The starting design was a helical minibinder of 87 residues, modelled against cytidine deaminase from a Terrabacteria group organism.

Target sequence: MTVTKAISDEQIKYMIDLAEQGKDNAYVPYSKYPVGASIMTGDGEYFNGCNVENASFGLTNCAERTAIFKAVSESKKTNIKLLAVIADSENFASPCGACRQVIMEFGQDAQIILANKSKEYRIVSSEDLLPGAFTKNELE

Starting binder sequence: NKILDYVGYNINEIARVVFAGQEEFIKKVIKKVKDIMDDDDLSDKEKAKKLLKLLEILYDTVEKYFPAHHAEYFIKALIDMVKKLLQ

Modelled complex:
């Protein structure tokens, strides 16, 4: 079968609203830039998350990872089917390299909803989020 | 200097997290930070100026490839810390 599974407009809106609710709980004393995320597991359970920063950036959890880790620890399920991410920007939110690695670990066939502050969105697959080529010359 | 150590450390951490999977880029960032911080011929102010340039490049790179990500604002906070040191 070559048919791509469709997500209803109502489900997309629910995912974005849940992500926005998570954003309200962000701990962002360093960036002052709250981000929210939501996920749906293969069993149809929903979880949200927010970025939780640390003075050591490597200990920061992005909103996507917070939502995923909450779902795994609470549900013992490792299959993520949907993920939404939203921030207070006109640009569509984009997962970082670490979050893309984690998304691929738990949701290699997941659909990812990238939202902006106006709740406009793009949908991409986890596979589309594979780390793109970055020019090595940005530091030269 | 404690501020410079914190900034250098976090440039490395941002590189490792945000650019995970881009090993050659991460290695270049780590090497640039090390070359600046380990250069005993540079004053603290000279090190700060070099770290500021690196931070500005990192900010532009994150904004280009990961728009609307909080890391760019974390970088802005580091830039502000370094600028205060230079005043």
């Amino acid at each position: 079968m070559t048919v791509t599974k469709a997500i209803s407009d109502e489900q997309i809106k629910y995912m974005i609203d849940l992500a926005e609710q998570g954003k309200d709980n962000a701990y962002v004393p360093y960036s002052k830039y709250p981000v929210g995320a939501s996920i749906m597991t293969g069993d149809g359970e929903y979880f949200n998350g927010c970025n939780v920063e640390n003075a050591s950036f490597g200990l920061t959890n992005c909103a996507e990872r917070t939502a995923i880790f909450k779902a795994v620890s609470e549900s013992k399920k490792t299959n993520i089917k949907l993920l939404a991410v939203i921030a207070d920007s006109e640009n569509f939110a984009s997962p970082c390299g670490a979050c893309r690695q984690v998304i691929m670990e738990f949701g290699q066939d997941a659909q990812i909803i990238l939202a902006n502050k106006s709740k406009e969105y793009r949908i991409v697959s986890s596979e589309d989020l594979l780390p793109g080529a970055f020019t090595k010359n940005e530091l030269e | 200097n404690k501020i410079l150590d914190y900034v250098g450390y976090n440039i490395n951490e941002i590189a490792r997290v945000v650019f995970a999977g881009q090993e050659e880029f991460i290695k270049k960032v780590i090497k640039k930070v090390k070359d600046i911080m380990d250069d005993d011929d540079l004053s603290d102010k000279e090190k700060a100026k070099k770290l500021l340039k690196l931070l500005e490049i990192l900010y532009d790179t994150v904004e280009k490839y990961f728009p609307a990500h909080h890391a760019e604002y974390f970088i802005k906070a580091l830039i502000d810390m370094v600028k205060k040191l230079l005043q």

Everything said here about binding, structures and outcomes alike, comes from computation rather than measurement.

The binder's first helix lay along the target's Ala55 to Gly58, with binder residues Glu13, Ile14, Val17 and Val18 gathered around the target's Phe57. Binder His70, Ala71 and Phe74, on the fourth helix, also touched that ring. The end of the first helix and the loop from Phe66 to His69 made backbone hydrogen bonds to the target near its Cys96. This design served as the first baseline.

## Round 1: positions 17 and 74

Changing valine 17 to aspartate and phenylalanine 74 to leucine was predicted to make the design bind worse. Binder Asp17 gained a salt bridge to target Arg65 but gave up valine's packing on target Phe57, while Leu74 retained the old target contacts and added Ser31. Burying a charge beside an aromatic ring may have been costly, though this round could not separate the substitutions.

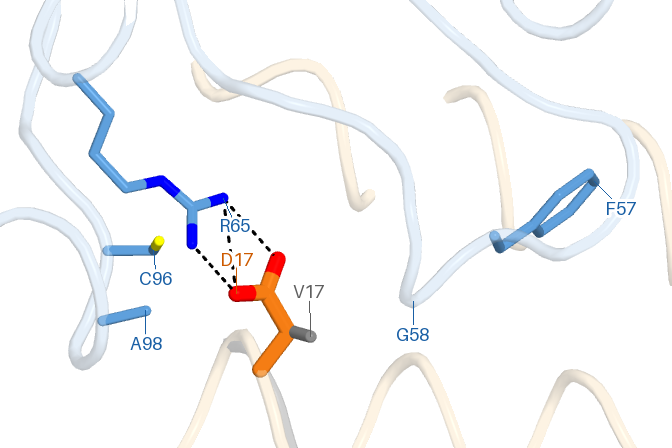
Valine 17 to aspartate near target Phe57, Arg65 and Ala98, with the old side chain gray, the new one orange and target residues blue. The close-ups each come from a single predicted structure, whose polar contacts are dashed; the text follows the consensus of the predictions, so the two can differ.

## Round 2: position 19

Computed binding fell sharply with phenylalanine 19 to arginine. Neither side chain touched the target steadily, yet binder Glu13, Val17 and Val18 all lost contact with target Phe57. The phenylalanine may have supported the end of the first helix in a way that a charged side chain could not.

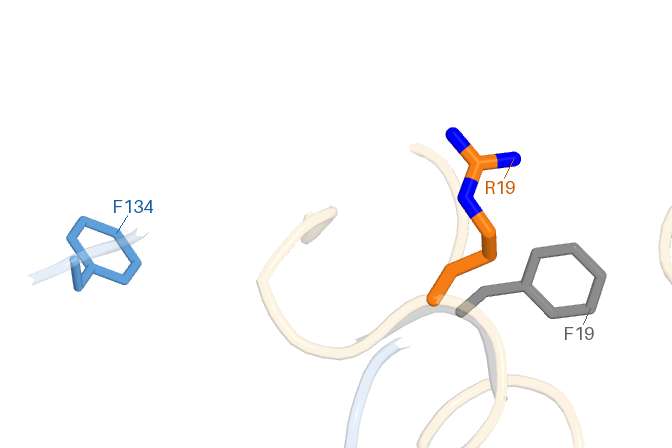
Phenylalanine 19 to arginine, with target Phe134.

## Round 3: position 61

Threonine 61 to leucine, in the third helix, left predicted binding about the same. The leucine reached target Glu138, where threonine had made no lasting contact, but a hydrocarbon resting against a charged residue probably offered little. The baseline stood.

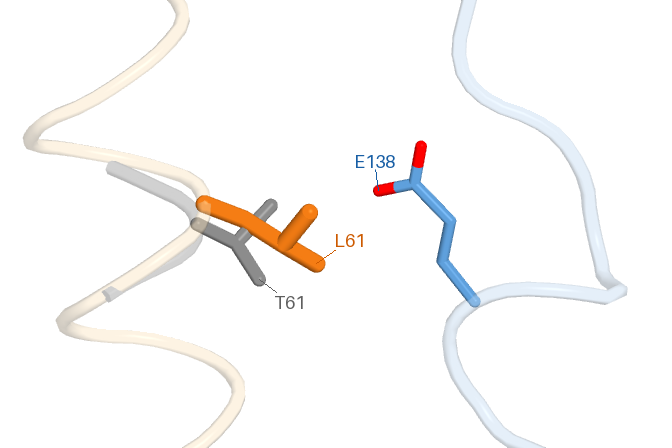
Threonine 61 to leucine, with target Glu138.

## Round 4: position 57

Isoleucine 57 to tyrosine, also in the binder's third helix, was predicted to be harmless but was not adopted. Neither residue engaged the target consistently, so the ring apparently had nothing to contribute.

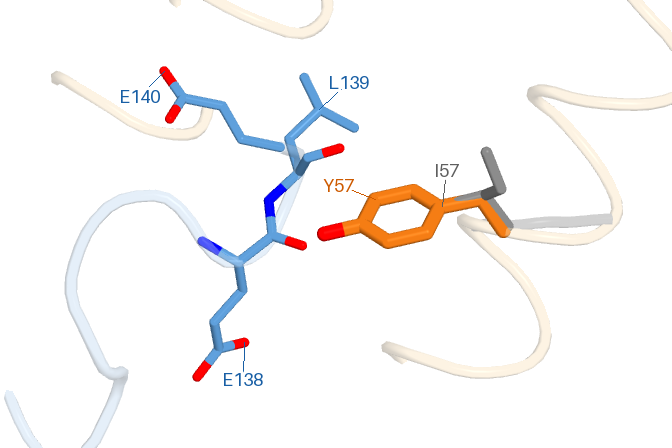
Binder isoleucine 57 to tyrosine, with target Glu138, Leu139 and Glu140.

## Round 5: position 20

Alanine 20 to phenylalanine was expected to enhance affinity, and it entered the baseline. From the loop after the first helix, alanine had touched target Gly97 and Ala98. The ring kept both and extended to target Gln101, plausibly covering surface that a methyl group had left open.

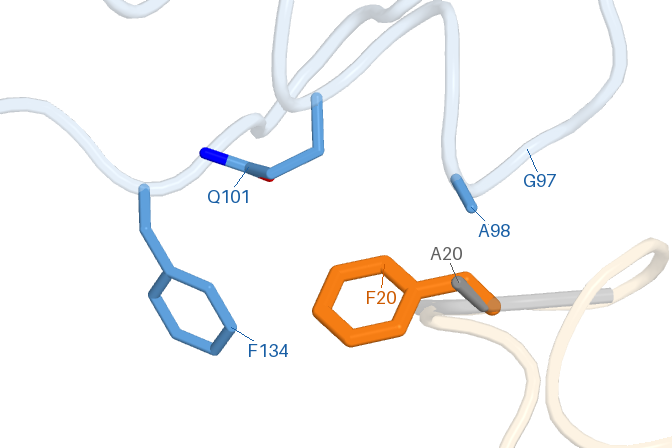
Alanine 20 to phenylalanine, with target Gly97, Ala98 and Gln101.

## Round 6: positions 68 and 74

With alanine 68 to leucine and phenylalanine 74 to lysine, the design was predicted to bind much worse. Binder Leu68 no longer touched target Ala93. Lys74 hydrogen-bonded to target Thr60 but left target Tyr30, and binder His70 lost its hydrogen bond to target Glu53. Loop crowding, a charge in an aromatic patch, or both could have been responsible.

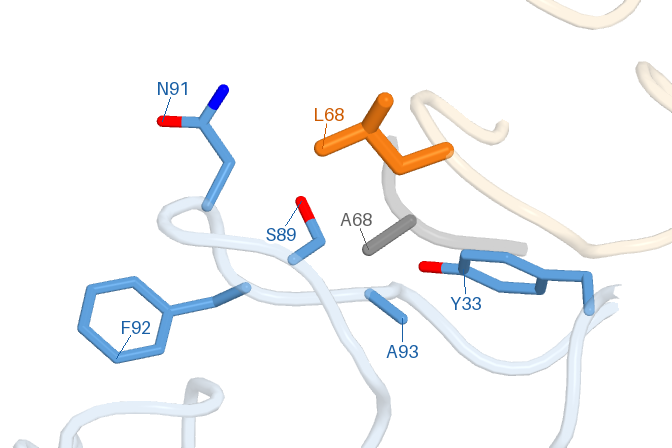
Alanine 68 to leucine, with target Tyr33, Asn91 and Ala93.

## Round 7: position 10

Asparagine 10 to glutamine lowered computed binding. Glutamine preserved the hydrogen bonds to the backbone of target Ala55 and Phe57 and added packing on Phe57, but binder Tyr6 lost its hold on Ala55. The extra methylene may have nudged the first helix out of place.

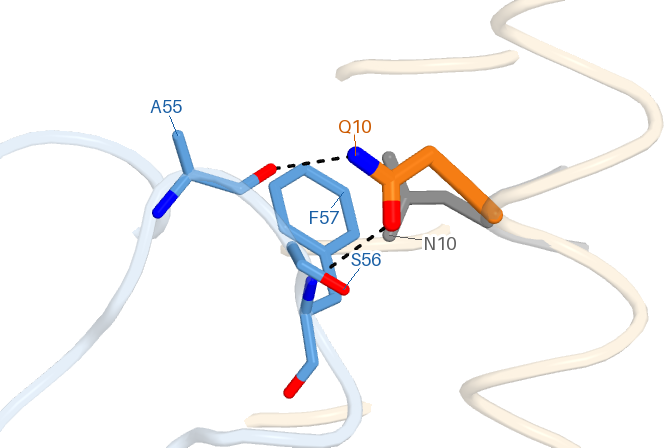
Asparagine 10 to glutamine, with target Ala55, Ser56 and Phe57.

## Round 8: position 69

Histidine 69 to tryptophan was predicted to be very harmful. The larger ring added target Pro95 to the existing contact with Cys96, while binder Glu13 and Val17 slipped off target Phe57. This loop position seemed too confined for an indole.

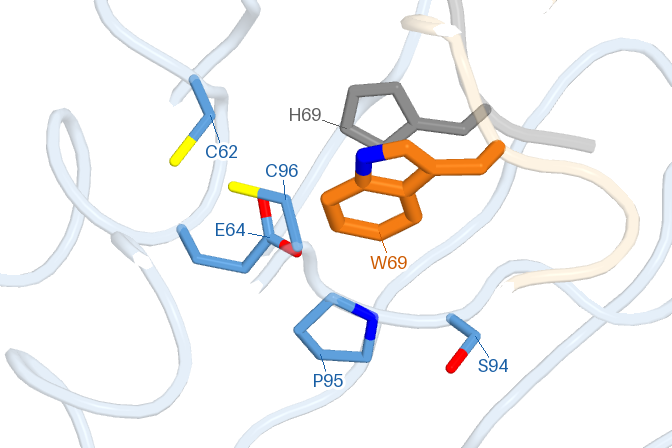
Histidine 69 to tryptophan, with target Pro95 and Cys96.

## Round 9: position 74

On its own, phenylalanine 74 to leucine made no appreciable difference to computed binding, and phenylalanine stayed. Leucine still packed on target Tyr30 and Phe57 and also touched Ser31, so an aliphatic side chain appeared sufficient. That made Asp17 the likelier cause of the loss in round 1, although the baseline had since changed.

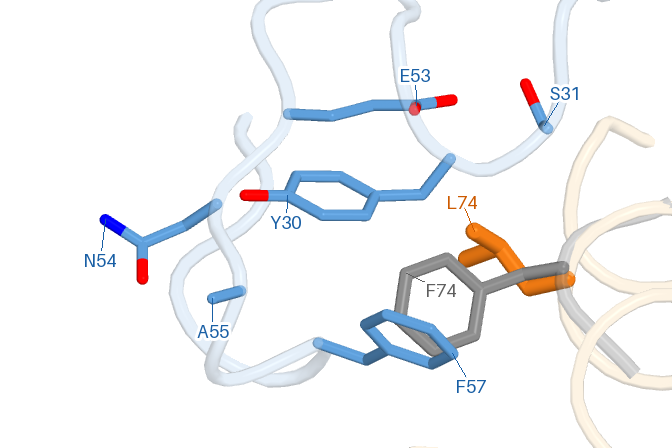
Phenylalanine 74 to leucine, with target Tyr30, Ser31 and Phe57.

## Round 10: position 13

Glutamate 13 to lysine was expected to reduce affinity. Both residues packed on target Phe57 and Gly58, so the contacts did not explain the drop. The reversed charge was a possible cause.

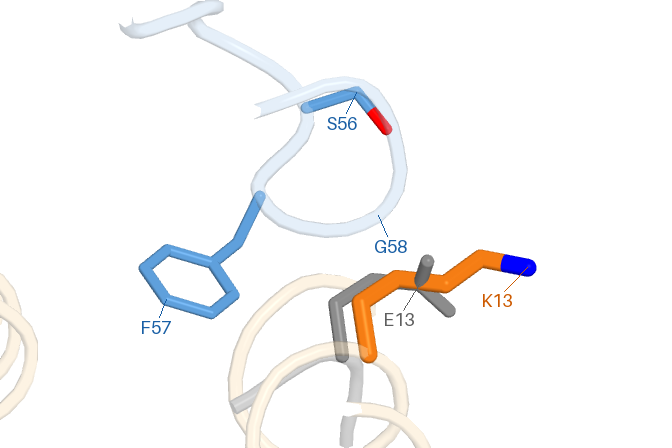
Glutamate 13 to lysine, with target Phe57 and Gly58.

## Round 11: position 14

Computed binding went down steeply for isoleucine 14 to phenylalanine. The new ring still met target Phe57, but binder Val17 lost that contact and binder Tyr6 stopped packing on target Ala55. Added bulk probably disturbed the seating of the first helix.

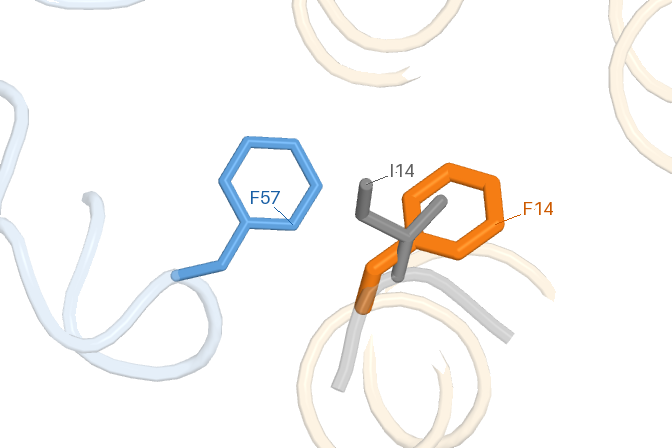
Isoleucine 14 to phenylalanine, with target Phe57.

## Round 12: position 77

Alanine 77 to tyrosine was predicted to be helpful and was carried forward. On the fourth helix, alanine had only grazed target Tyr30, whereas tyrosine packed against it. The gain likely came from giving that ring an aromatic partner without disturbing other contacts.

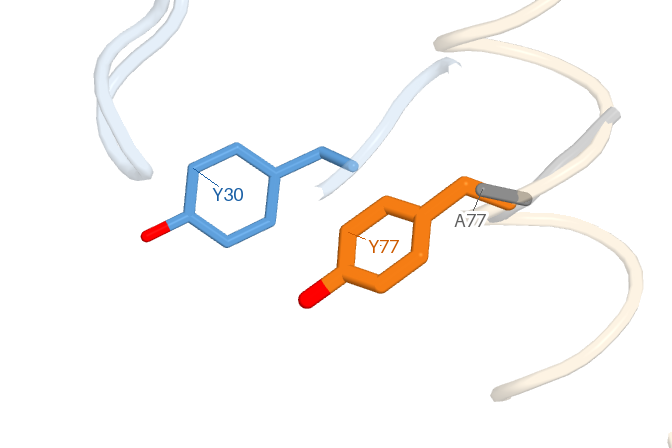
Alanine 77 to tyrosine, with target Tyr30.

## Round 13: position 66

The design with phenylalanine 66 to aspartate was predicted to bind worse. Packing on target Cys96 and Arg100 gave way to a salt bridge with Arg100, and binder Pro67 lost its backbone hydrogen bond to target Ser94. The ion pair seemingly could not replace a ring that covered surface and steadied the loop.

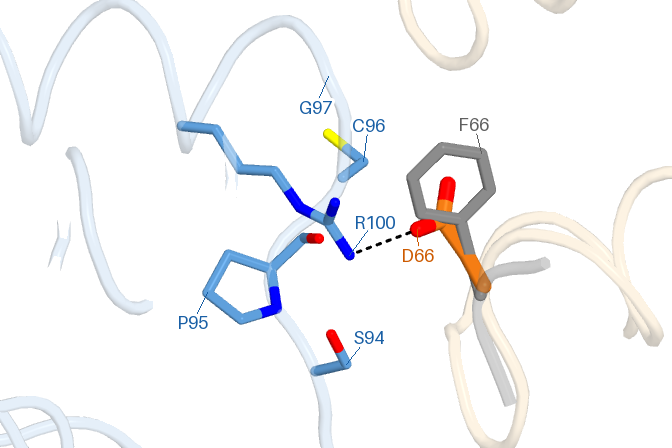
Phenylalanine 66 to aspartate, with target Ser94, Cys96 and Arg100.

## Round 14: position 68

Alanine 68 to leucine, this time alone, reduced predicted affinity. The backbone hydrogen bond to target Tyr33 and the packing on target Asn91 and Ala93 all persisted, leaving no clear explanation beyond a possibly tight fit. The drop was smaller than in round 6, suggesting that Lys74 had added its own penalty there.

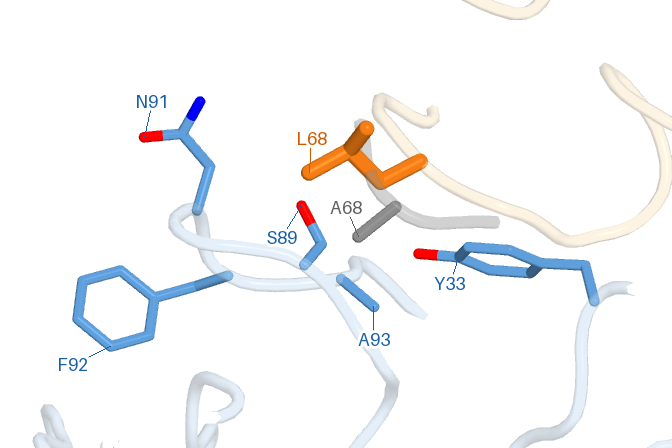
Alanine 68 to leucine, with target Tyr33, Asn91 and Ala93.

## Round 15: position 20

For phenylalanine 20 to tryptophan, computed binding was essentially unchanged. The indole lay on the same target residues, Gly97, Ala98 and Gln101. Phenylalanine apparently covered the useful surface already, and it remained in the baseline.

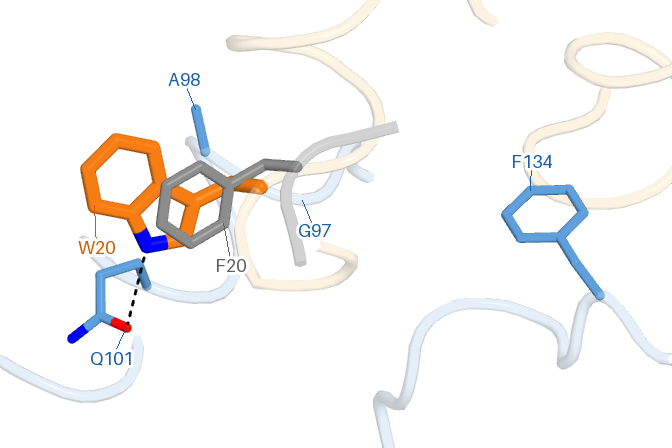
Phenylalanine 20 to tryptophan, with target Gly97, Ala98 and Gln101.

## Round 16: positions 69 and 72

Histidine 69 to valine together with glutamate 72 to methionine raised computed binding, and both joined the baseline. Binder Val69 kept the contact with target Cys96, while position 72 had no steady partner before or after. Binder His70 left target Phe57, packed on target Asn51 and Glu53, and gained a hydrogen bond to target Ser31. A smaller neighbour may have let it settle, consistent with the tryptophan result in round 8, but neither substitution was tested alone.

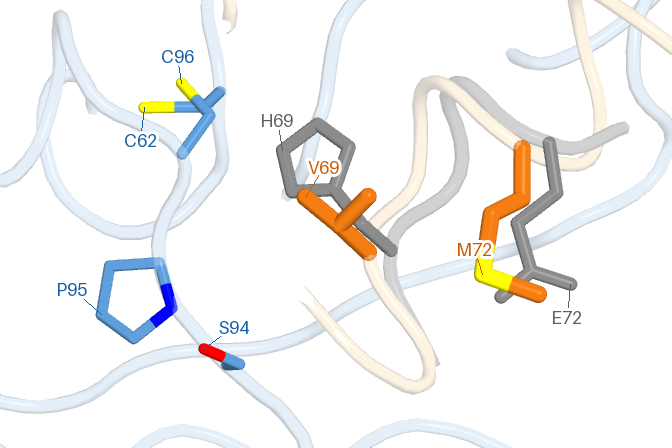
Histidine 69 to valine and glutamate 72 to methionine, with target Pro95 and Cys96.

## Round 17: position 18

Valine 18 to methionine was predicted to be harmful. Methionine maintained the packing on target Cys96 and the backbone bond to target Gly97, but binder Pro67 stopped packing on target Ser94, and binder His70 on target Asn51. The longer chain may have pushed against the neighbouring binder loop.

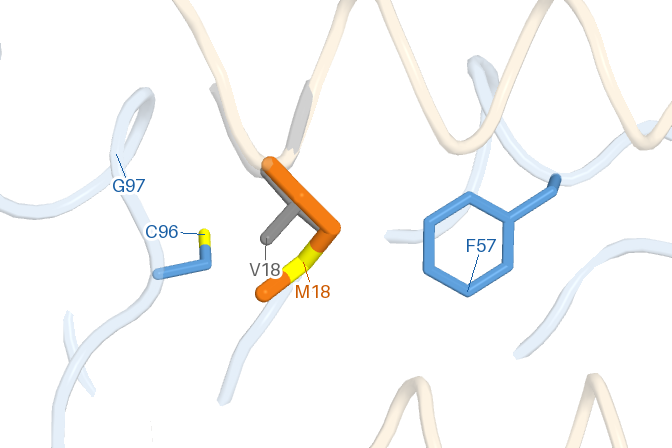
Valine 18 to methionine, with target Phe57, Cys96 and Gly97.

## Round 18: position 14

Isoleucine 14 to tyrosine was expected to reduce affinity greatly. Contact with target Phe57 survived, but binder Pro67 and Ala68 lost their backbone hydrogen bonds to target Ser94 and Tyr33. As with phenylalanine, an aromatic ring seemed too large here.

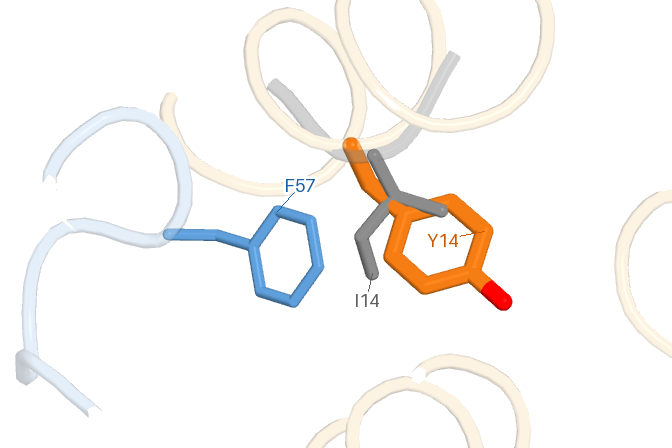
Isoleucine 14 to tyrosine, with target Phe57.

## Round 19: position 13

Glutamate 13 to isoleucine brought a large fall in computed binding. Isoleucine touched target Phe57 but not Gly58, and binder Ala68 lost its hydrogen bond to target Tyr33. Since lysine had also scored below glutamate, this site may prefer a flexible side chain with a negative charge.

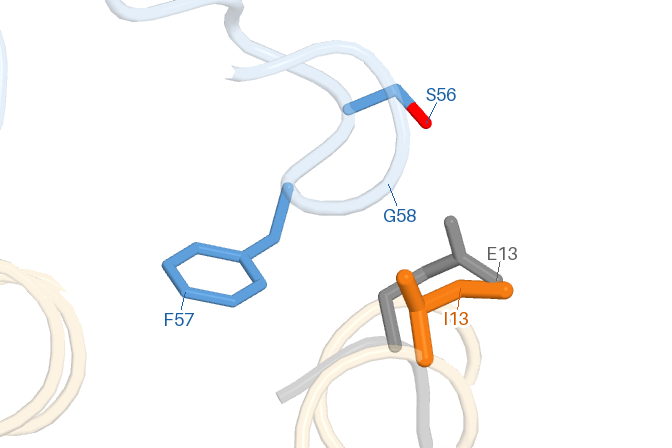
Glutamate 13 to isoleucine, with target Phe57 and Gly58.

## The final design and what the target favored

The best design came from round 16 and carried alanine 20 to phenylalanine, histidine 69 to valine, glutamate 72 to methionine and alanine 77 to tyrosine. It was predicted to bind far better than the start, with a confidently modelled interface.

Final binder sequence: NKILDYVGYNINEIARVVFFGQEEFIKKVIKKVKDIMDDDDLSDKEKAKKLLKLLEILYDTVEKYFPAVHAMYFIKYLIDMVKKLLQ

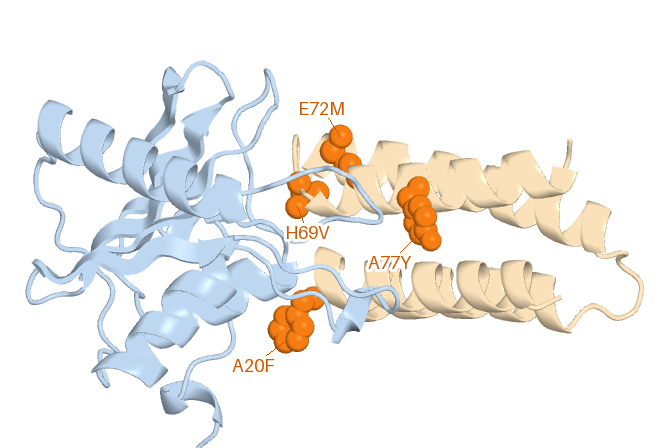
The final complex, with the target pale blue, the binder pale orange and the side chains that differ from the start as orange spheres.

The predictions favored a close fit around target Phe57 and Cys96. On the binder, that meant compact hydrophobic residues at 14, 17 and 18, Asn10 for hydrogen bonds to the target backbone, and glutamate at 13. They also favored keeping Phe19, despite its lack of steady target contact, and phenylalanine or leucine at 74. In the binder loop, the preferred arrangement had Phe66 over target Cys96 and Arg100, a small Ala68, and Val69, tested only alongside Met72, with His70 hydrogen-bonded nearby.

Added bulk was predicted to pay at the edges of the interface, where aromatic rings at binder positions 20 and 77 reached target Gln101 and Tyr30. The models argued against enlarging residues in the already fitted centre, and against trading hydrophobic packing for a salt bridge or hydrogen bond.